# Substitutions in a nanobody designed against acetolactate synthase

The surface covered by this nanobody consists of one face of a helix and a neighbouring strand, with the adjoining loops at its rim. It belongs to acetolactate synthase from Dethiosulfovibrio, and the sequence used may represent a single domain of that protein.

Target: MYRRIGVLAQDEPGTMVRIASMVLRRGYDLVSFSAERGREDGLCWCRLEVAEGQERCDRMILQLRRLMETVEVVLFEGASDFERERRSA

Starting nanobody (VHH, 119 residues): QVQLVESGGGLVQAGGSLRLSCTASGRSLDDFVIAWFRQAPGKEREFLATVNWLTGSTYYMDSVKGRFTISRDKGKNTVYLQMDSLKPEDTAVYYCTAINLYDRYDQYWGQGTQVTVSS

The predicted pose of the binder on its target:
Amino acid sequence: MYRRIGVLAQDEPGTMVRIASMVLRRGYDLVSFSAERGREDGLCWCRLEVAEGQERCDRMILQLRRLMETVEVVLFEGASDFERERRSA
Amino acid sequence: QVQLVESGGGLVQAGGSLRLSCTASGRSLDDFVIAWFRQAPGKEREFLATVNWLTGSTYYMDSVKGRFTISRDKGKNTVYLQMDSLKPEDTAVYYCTAINLYDRYDQYWGQGTQVTVSS
Repeated sequence: MYRRIGVLAQDEPGTMVRIASMVLRRGYDLVSFSAERGREDGLCWCRLEVAEGQERCDRMILQLRRLMETVEVVLFEGASDFERERRSA
Repeated sequence: QVQLVESGGGLVQAGGSLRLSCTASGRSLDDFVIAWFRQAPGKEREFLATVNWLTGSTYYMDSVKGRFTISRDKGKNTVYLQMDSLKPEDTAVYYCTAINLYDRYDQYWGQGTQVTVSS
């Protein structure tokens, strides 16, 4: 079972590599990492899929929130995760 | 200025192999990591693997670990992506990137090379 984490971050080509490098260096089991095309406000949603239990996933979310490049970090549940985020904004 | 040129893409049968090359020119890559991304039509841009140019240290996404190998040849200013056990879902345009570890605005993309895996 994979958990999906959304990261709203600066839309710069290197942002994904820097986030991925931090996650992988800390030993998390990162299955995939992708991003949508950037938004007009200079941000983009990145999606991490991780093969981690709840406790380690919660820890990863806290660590991701501390990065200067990240604006928001959420745990996605279900197929319409962007729709849920848009409704809460 | 760094210029990146990918090559080695093409059509291959499922289960087959390809080696992509990314040749850099312009300046020293000592402060850079080199990464491979791919993007299929209608899909998000996906990060695959990275190598630190100076140290040779590598990281892989689990989706490609064991099938793809990133390496570099400093004498040829080239990074390779060896892709084995290819599947139809690996079909995409593959891009290399060079990203300065110390200046996030100092980053470059190649033009991309198409990989098509038929079933």

Residues are numbered sequentially along each chain, without an antibody numbering scheme. All structures and outcomes were computed, and the verdicts describe predicted interface quality that no experiment has tested.

In the starting model, the nanobody's framework made much of the contact. Its Arg45, Phe47 and Asp62 formed backbone hydrogen bonds along the target strand, while Glu44 formed a salt bridge with target Arg47. Ile99, Arg104 and Gln107, in the third complementarity-determining region (CDR3), lay against the target helix. Each trial altered the best design so far, called the parent sequence, and was judged against it.

## Trial 1: N100D and Y105R

Together, the CDR3 substitutions N100D and Y105R were predicted to be strongly deleterious. In the parent, Asn100 had only grazed target Arg18, and Tyr105 had only grazed target Glu12. The variant could not be placed reliably on the target, so neither new charge could be assessed, and the pair was discarded.

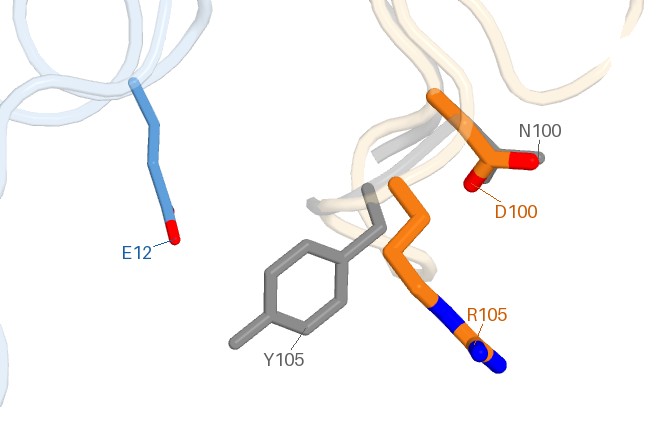
Y105R and N100D are overlaid on the parent's pose near target Glu12, with old side chains in gray, new ones in orange and target residues in blue. Here and below, any dashes link polar atoms that lie close in one sampled model; the text follows the consensus of the predictions, so the two can differ.

## Trial 2: Y59F

Y59F, in CDR2, was predicted to be deleterious. Tyr59 had rested against target Leu24, a contact that phenylalanine could in principle preserve, yet the variant had no dependable pose. The contacts did not explain this sensitivity to a hydroxyl group, and tyrosine stayed.

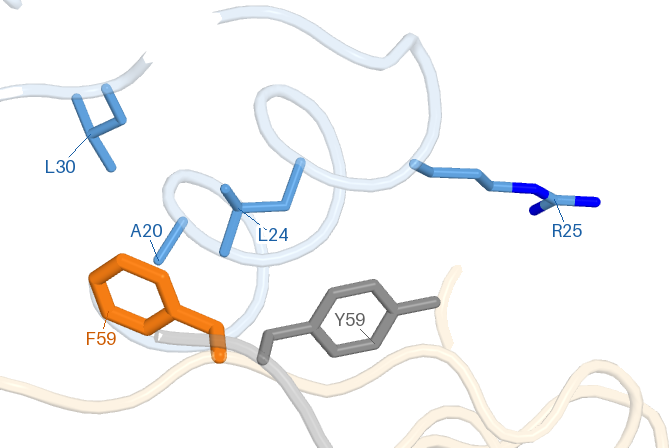
Y59F is shown with target Ala20, Leu24, Arg25 and Leu30.

## Trial 3: I99L and R104E

The CDR3 pair I99L and R104E was predicted to be beneficial. Arg104 had lain against target Arg18, bringing like charges together. Glu104 kept that packing and added a salt bridge to target Arg25, a sensible match for a positively charged helix. Leu99 retained isoleucine's contact with target Val17 but exchanged Gly14 for Ser21.

The pose also shifted: the binder's Phe47 left target Val17 and gained Leu24, and its Tyr59 formed hydrogen bonds with target Asp29 and the Leu30 backbone. Charge complementarity was a plausible cause of the gain, although neither substitution was tested alone. Both entered the parent sequence.

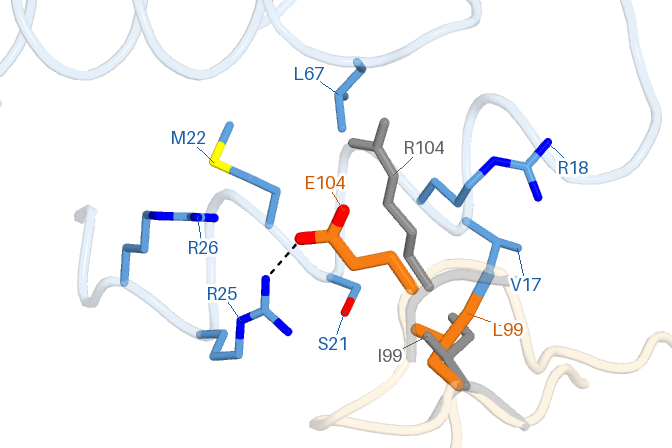
R104E and I99L are shown near target Val17, Arg18, Ser21 and Arg25, with the old binder overlaid on the new pose.

## Trial 4: Q107V

On its own, Q107V in CDR3 was predicted to be strongly beneficial. Gln107 had packed against target Gly14, whereas valine reached both Gly14 and Val17. Glycine leaves a helix surface open to close approach, and a compact, nonpolar side chain probably fitted there better than a flexible amide. Elsewhere, the binder's Tyr105 gained a hydrogen bond to target Glu69, while Leu99 lost touch with target Ser21. Val107 was carried forward.

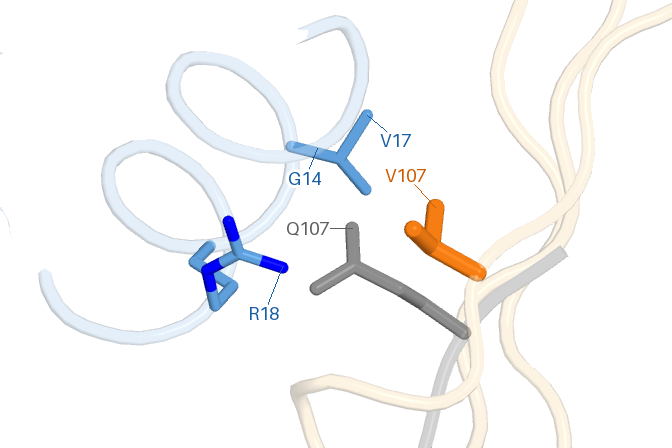
Q107V is shown with target Gly14, Val17 and Arg18.

## Trial 5: Y105N

Y105N was predicted to be strongly deleterious. Tyr105 had packed against target Arg18 and Glu69 and hydrogen-bonded to the latter, but the shorter asparagine merely brushed Arg18. The binder's Val107 and Trp109 also lost contact with target Val17, so the cost may have reflected a wider loosening around CDR3. A new salt bridge from binder Arg45 to target Asp11 did not compensate, and the parent was retained.

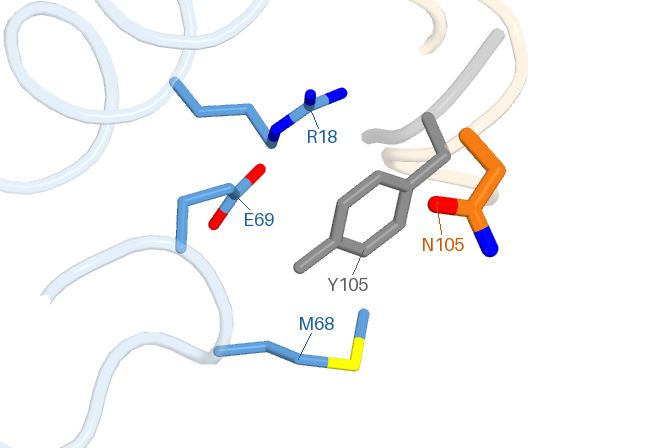
Y105N is shown with target Arg18, Met68 and Glu69.

## Trial 6: Y59W and V107W

The combination of Y59W and V107W was predicted to be strongly deleterious. In the parent, Tyr59 had packed on target Leu24 and Leu30 and hydrogen-bonded to Asp29 and the Leu30 backbone, while Val107 had sat against target Gly14 and Val17. The variant yielded no credible pose. A bulky indole might have crowded either site, but the two could not be distinguished, and neither was kept.

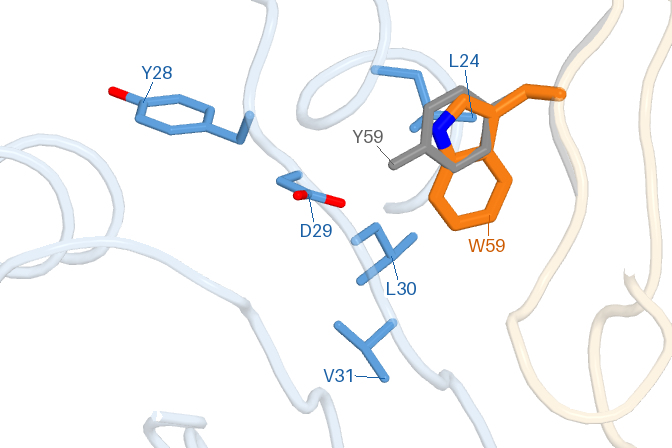
Y59W is overlaid on the parent's pose near target Leu24, Asp29 and Leu30.

## Trial 7: L101S and Y105S

Taken together, L101S and Y105S in CDR3 were predicted to be neutral. Leu101 had packed against target Arg25, whereas Ser101 made no lasting contact. Ser105 lost tyrosine's interactions with target Glu69 and scarcely reached Arg18. The contacts did not explain why this was tolerated when Y105N was not, but the result showed that Tyr105 was dispensable in at least one context. The parent sequence remained unchanged.

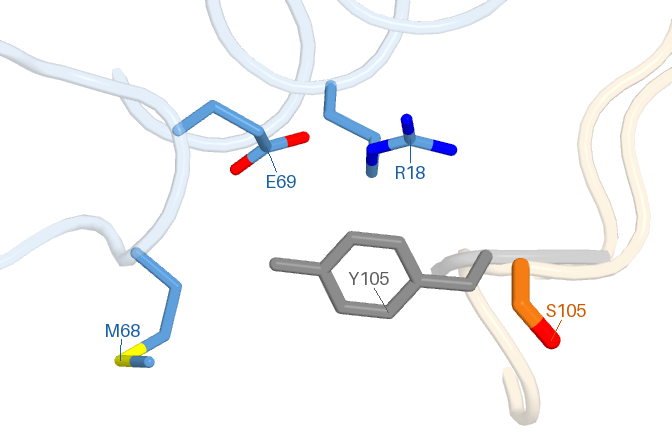
Y105S is shown with target Arg18, Met68 and Glu69.

## Trial 8: Y59F and L99Q

Pairing Y59F with L99Q was predicted to be strongly deleterious. Phe59 kept its contact with target Leu24 but lost tyrosine's hydrogen bonds and its packing on Leu30. Gln99 still touched target Val17 and hydrogen-bonded to Ser21, but gave up leucine's contact with Arg18. The binder's Glu104 also lost its bonds to target Arg18 and Arg25, and Asp62 lost its hydrogen bond to target Tyr2. These scattered losses apparently outweighed the new bond, and the pair was dropped.

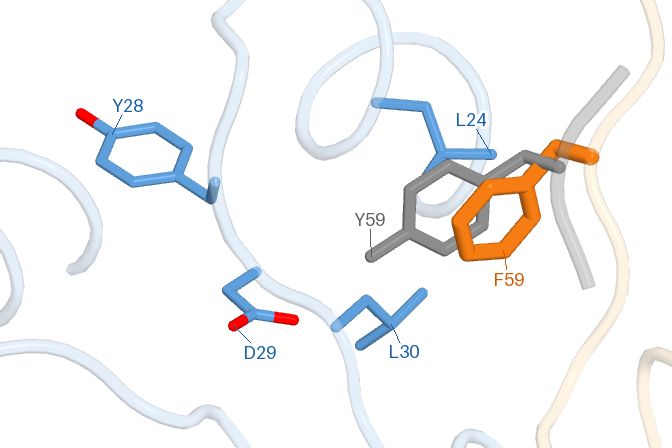
Y59F is shown with target Leu24, Tyr28, Asp29 and Leu30.

## Trial 9: V107M

The single substitution V107M was predicted to be strongly deleterious. Methionine touched target Gly14 but, unlike valine, missed Val17. Since methionine is also nonpolar, hydrophobicity alone seemed insufficient here. Its long, flexible side chain resembled the original glutamine, suggesting that the site preferred valine's short, branched shape. Val107 stayed.

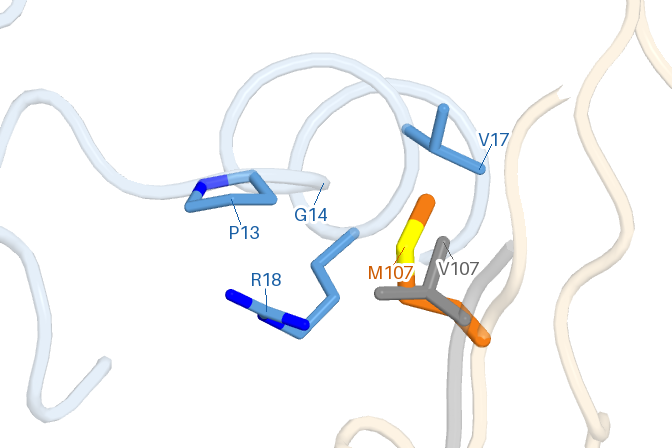
V107M is shown with target Pro13, Gly14, Val17 and Arg18.

## Trial 10: T97A

At the base of CDR3, T97A was predicted to be neutral. Thr97 had packed against target Val17, which alanine only skimmed. The contact probably added little because other binder residues already surrounded Val17. Threonine was retained.

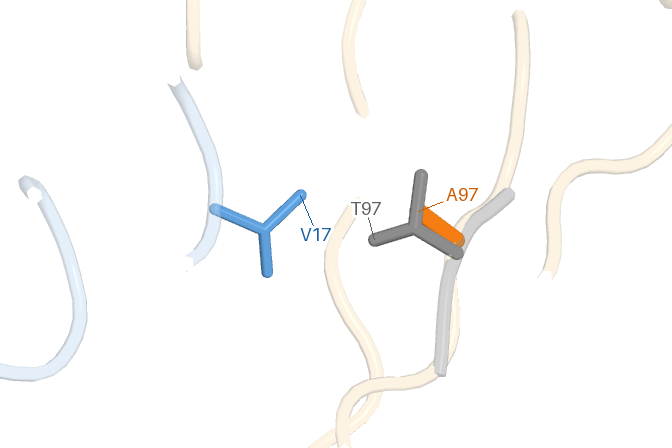
T97A is shown beside target Val17.

## Trial 11: Y59I and E104R

Y59I and E104R were jointly predicted to be strongly deleterious, and no trustworthy pose emerged. Isoleucine could not supply the side-chain hydrogen bonds that Tyr59 had made to target Asp29 and Leu30. Arg104 restored a positive charge where glutamate had engaged target Arg18 and Arg25. Repulsion was a reasonable suspect, though its share was unknown, and both substitutions were rejected.

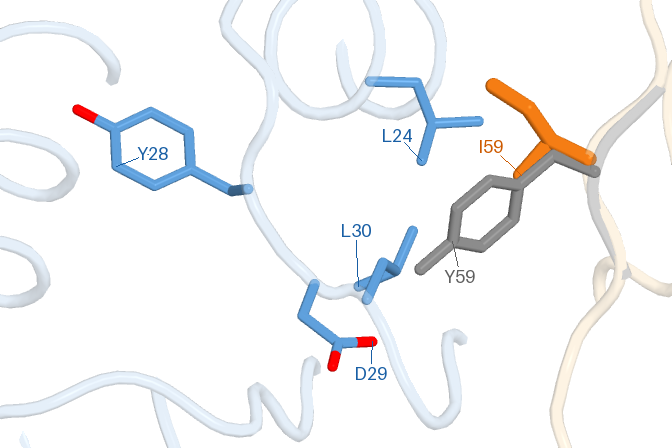
Y59I is overlaid on the parent's pose near target Leu24, Asp29 and Leu30.

## Trial 12: L101D and Y105H

Introducing L101D with Y105H was predicted to be deleterious. Asp101 replaced leucine's packing on target Arg25 with a salt bridge, while His105 lost tyrosine's hold on target Glu69 and hardly touched Arg18. The binder's Phe47 also lost contact with target Leu30. Because Glu104 already paired with that arginine, another acid may have offered little in return. The variant was set aside.

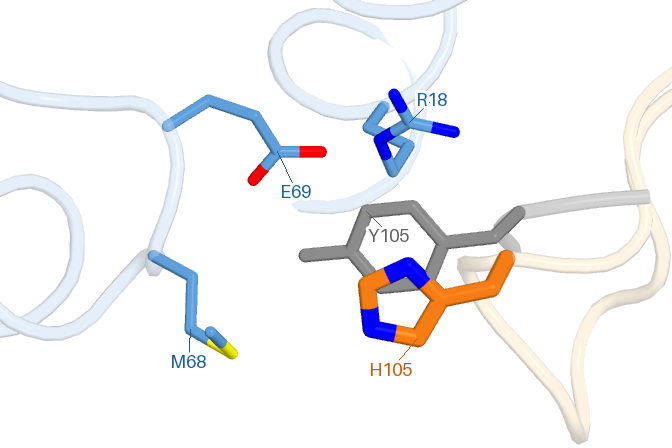
Y105H is shown with target Arg18, Met68 and Glu69.

## Trial 13: V33L and Y59Q

V33L in CDR1, combined with Y59Q, was predicted to be beneficial. Val33 had made no persistent contact, but the longer leucine reached target Ser21 on the helix. Gln59 kept tyrosine's packing on target Leu24 while surrendering its hydrogen bonds and its contact with Leu30. The binder's Val107 also slipped away from target Val17.

Those lost interactions were therefore not essential in this setting. The new helix contact may have paid for them, or glutamine may have suited the polar edge of the site, but the pair did not separate these possibilities. Both substitutions joined the parent sequence.

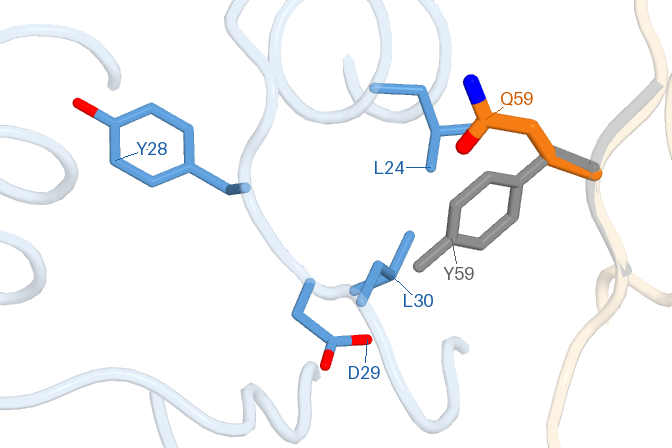
Y59Q is shown with target Leu24, Tyr28, Asp29 and Leu30.

## Trial 14: E104F and Y105W

The adjacent substitutions E104F and Y105W were predicted to be strongly deleterious. Phe104 packed against target Arg18 and Arg25 but lost glutamate's salt bridge and backbone hydrogen bond. Trp105 spread over target Arg18, Met68 and Glu69 without tyrosine's hydrogen bond. The binder's Phe37 also left target Met16, and Trp109 lost its bond to the target Pro13 backbone. Broader aromatic packing seemed a poor exchange for these interactions, and the parent was kept.

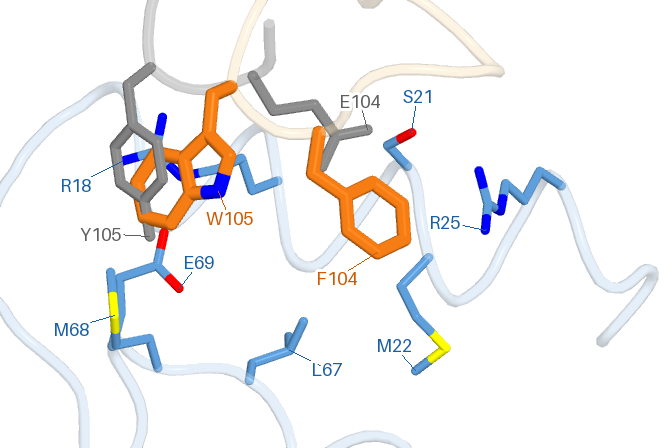
E104F and Y105W are shown with target residues including Arg18, Arg25, Met68 and Glu69.

## Trial 15: Q59Y and Y105G

The reversion Q59Y, made alongside Y105G, was predicted to be deleterious. Tyr59 recovered its packing on target Leu30 and its hydrogen bonds to Asp29 and the Leu30 backbone. Gly105 lost the bond to target Glu69 and made only marginal contact with Arg18, while the binder's Glu104 came close to the like-charged Glu69. That repulsion, or greater loop flexibility, could have contributed. Neither substitution was adopted.

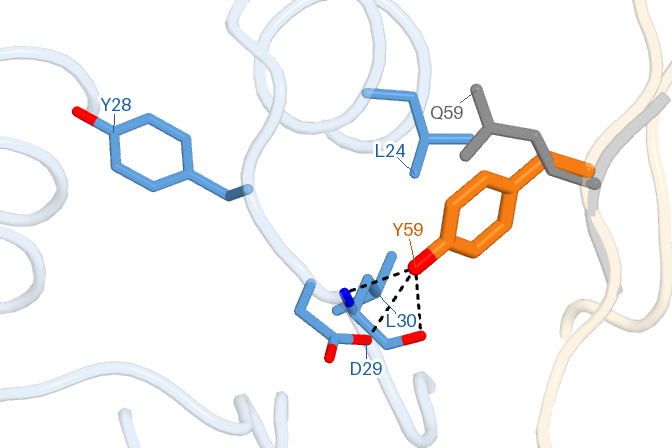
Q59Y is shown with target Leu24, Tyr28, Asp29 and Leu30.

## Trial 16: I34M

In CDR1, I34M was predicted to be neutral. Neither isoleucine nor methionine made sustained contact with the target, consistent with a nonpolar exchange away from the interface. Ile34 remained.

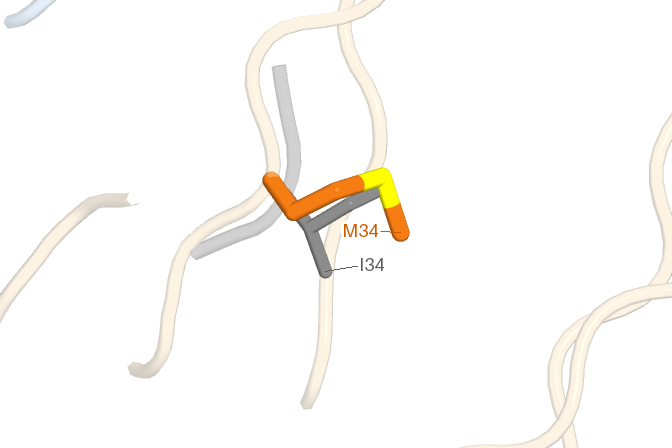
I34M is shown with no target residue close enough to draw.

## Trial 17: D103N

Removing a CDR3 charge through D103N was predicted to be neutral. Neither side chain engaged the target steadily, although the binder's Leu99 lost its contact with target Arg18. Unlike its neighbour Glu104, Asp103 had no target partner, which probably explained the indifference to its charge. Aspartate was left in place.

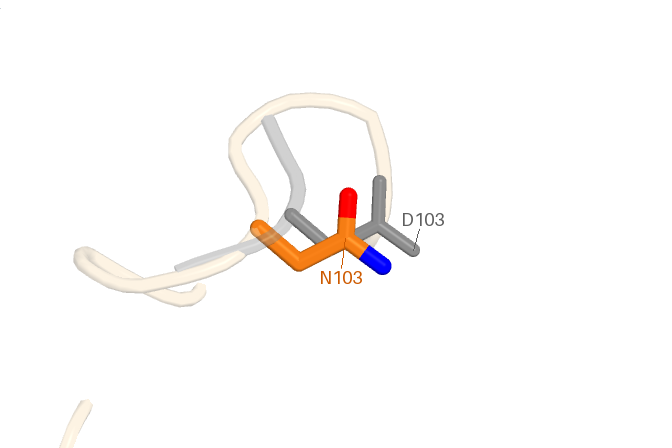
D103N is shown with no target residue near enough to appear.

## Trial 18: L99Q and Y105Q

The double substitution L99Q and Y105Q was predicted to be deleterious. Gln99 preserved leucine's contact with target Val17 but not with Arg18. Gln105 barely met that same arginine and lacked tyrosine's hydrogen bond to target Glu69. Thinner packing around Arg18 may have contributed, though neither substitution could be blamed individually. The parent sequence stood.

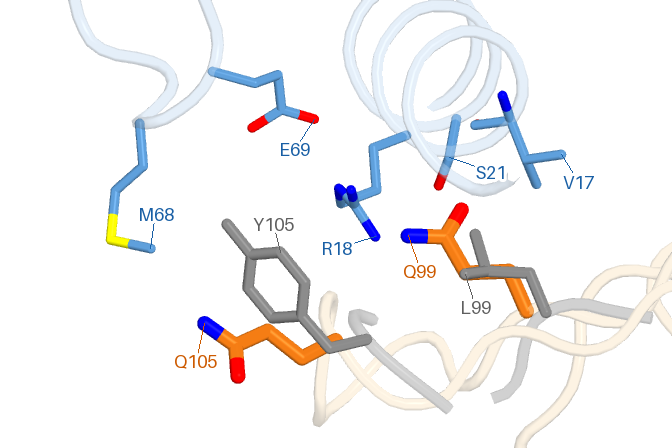
L99Q and Y105Q are shown with target Val17, Arg18, Ser21, Met68 and Glu69.

## The resulting design

The best design was the one from trial 13, carrying V33L, Y59Q, I99L, R104E and Q107V. Its interface was modelled with confidence and was predicted to be far better than that of the starting nanobody.

Final sequence: QVQLVESGGGLVQAGGSLRLSCTASGRSLDDFLIAWFRQAPGKEREFLATVNWLTGSTQYMDSVKGRFTISRDKGKNTVYLQMDSLKPEDTAVYYCTALNLYDEYDVYWGQGTQVTVSS

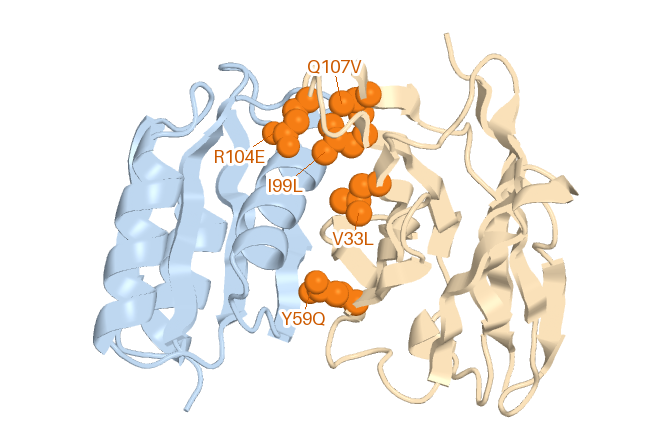
The whole final complex is shown with the target in pale blue, the binder in pale orange and the side chains that differ from the start as orange spheres.

## What the target wanted from a binder

The modelled interface rested on framework residues that were never varied. Binder Arg45, Phe47 and Asp62 paired through their backbones with the target strand, Glu44 met target Arg47, and Phe37, Phe47, Met61 and Trp109 supplied nonpolar packing.

Along the target helix, the predictions favored a small, branched, nonpolar residue at binder position 107, beside target Gly14. This was the clearest preference, since valine was far better than either glutamine or methionine. Evidence from paired substitutions favored an acid at binder position 104, facing target Arg18 and Arg25, and leucines at 99 and 33, against target Val17 and Ser21 respectively.

Tyrosine was the safest choice at binder position 105, near target Arg18 and Glu69, although serine was tolerated alongside L101S. Position 59 kept contact with target Leu24 in the favored designs, as tyrosine or, together with Leu33, as glutamine. Positions 34, 97 and 103 accepted the modest changes tried.

The predictions argued against long or bulky side chains at 107 and asparagine at 105. Less directly, they disfavored arginine or phenylalanine at 104, glutamine at 99, and phenylalanine, isoleucine or tryptophan at 59. They also warned against judging a design by one added hydrogen bond or salt bridge, since several variants gained one and still fared worse than their parent.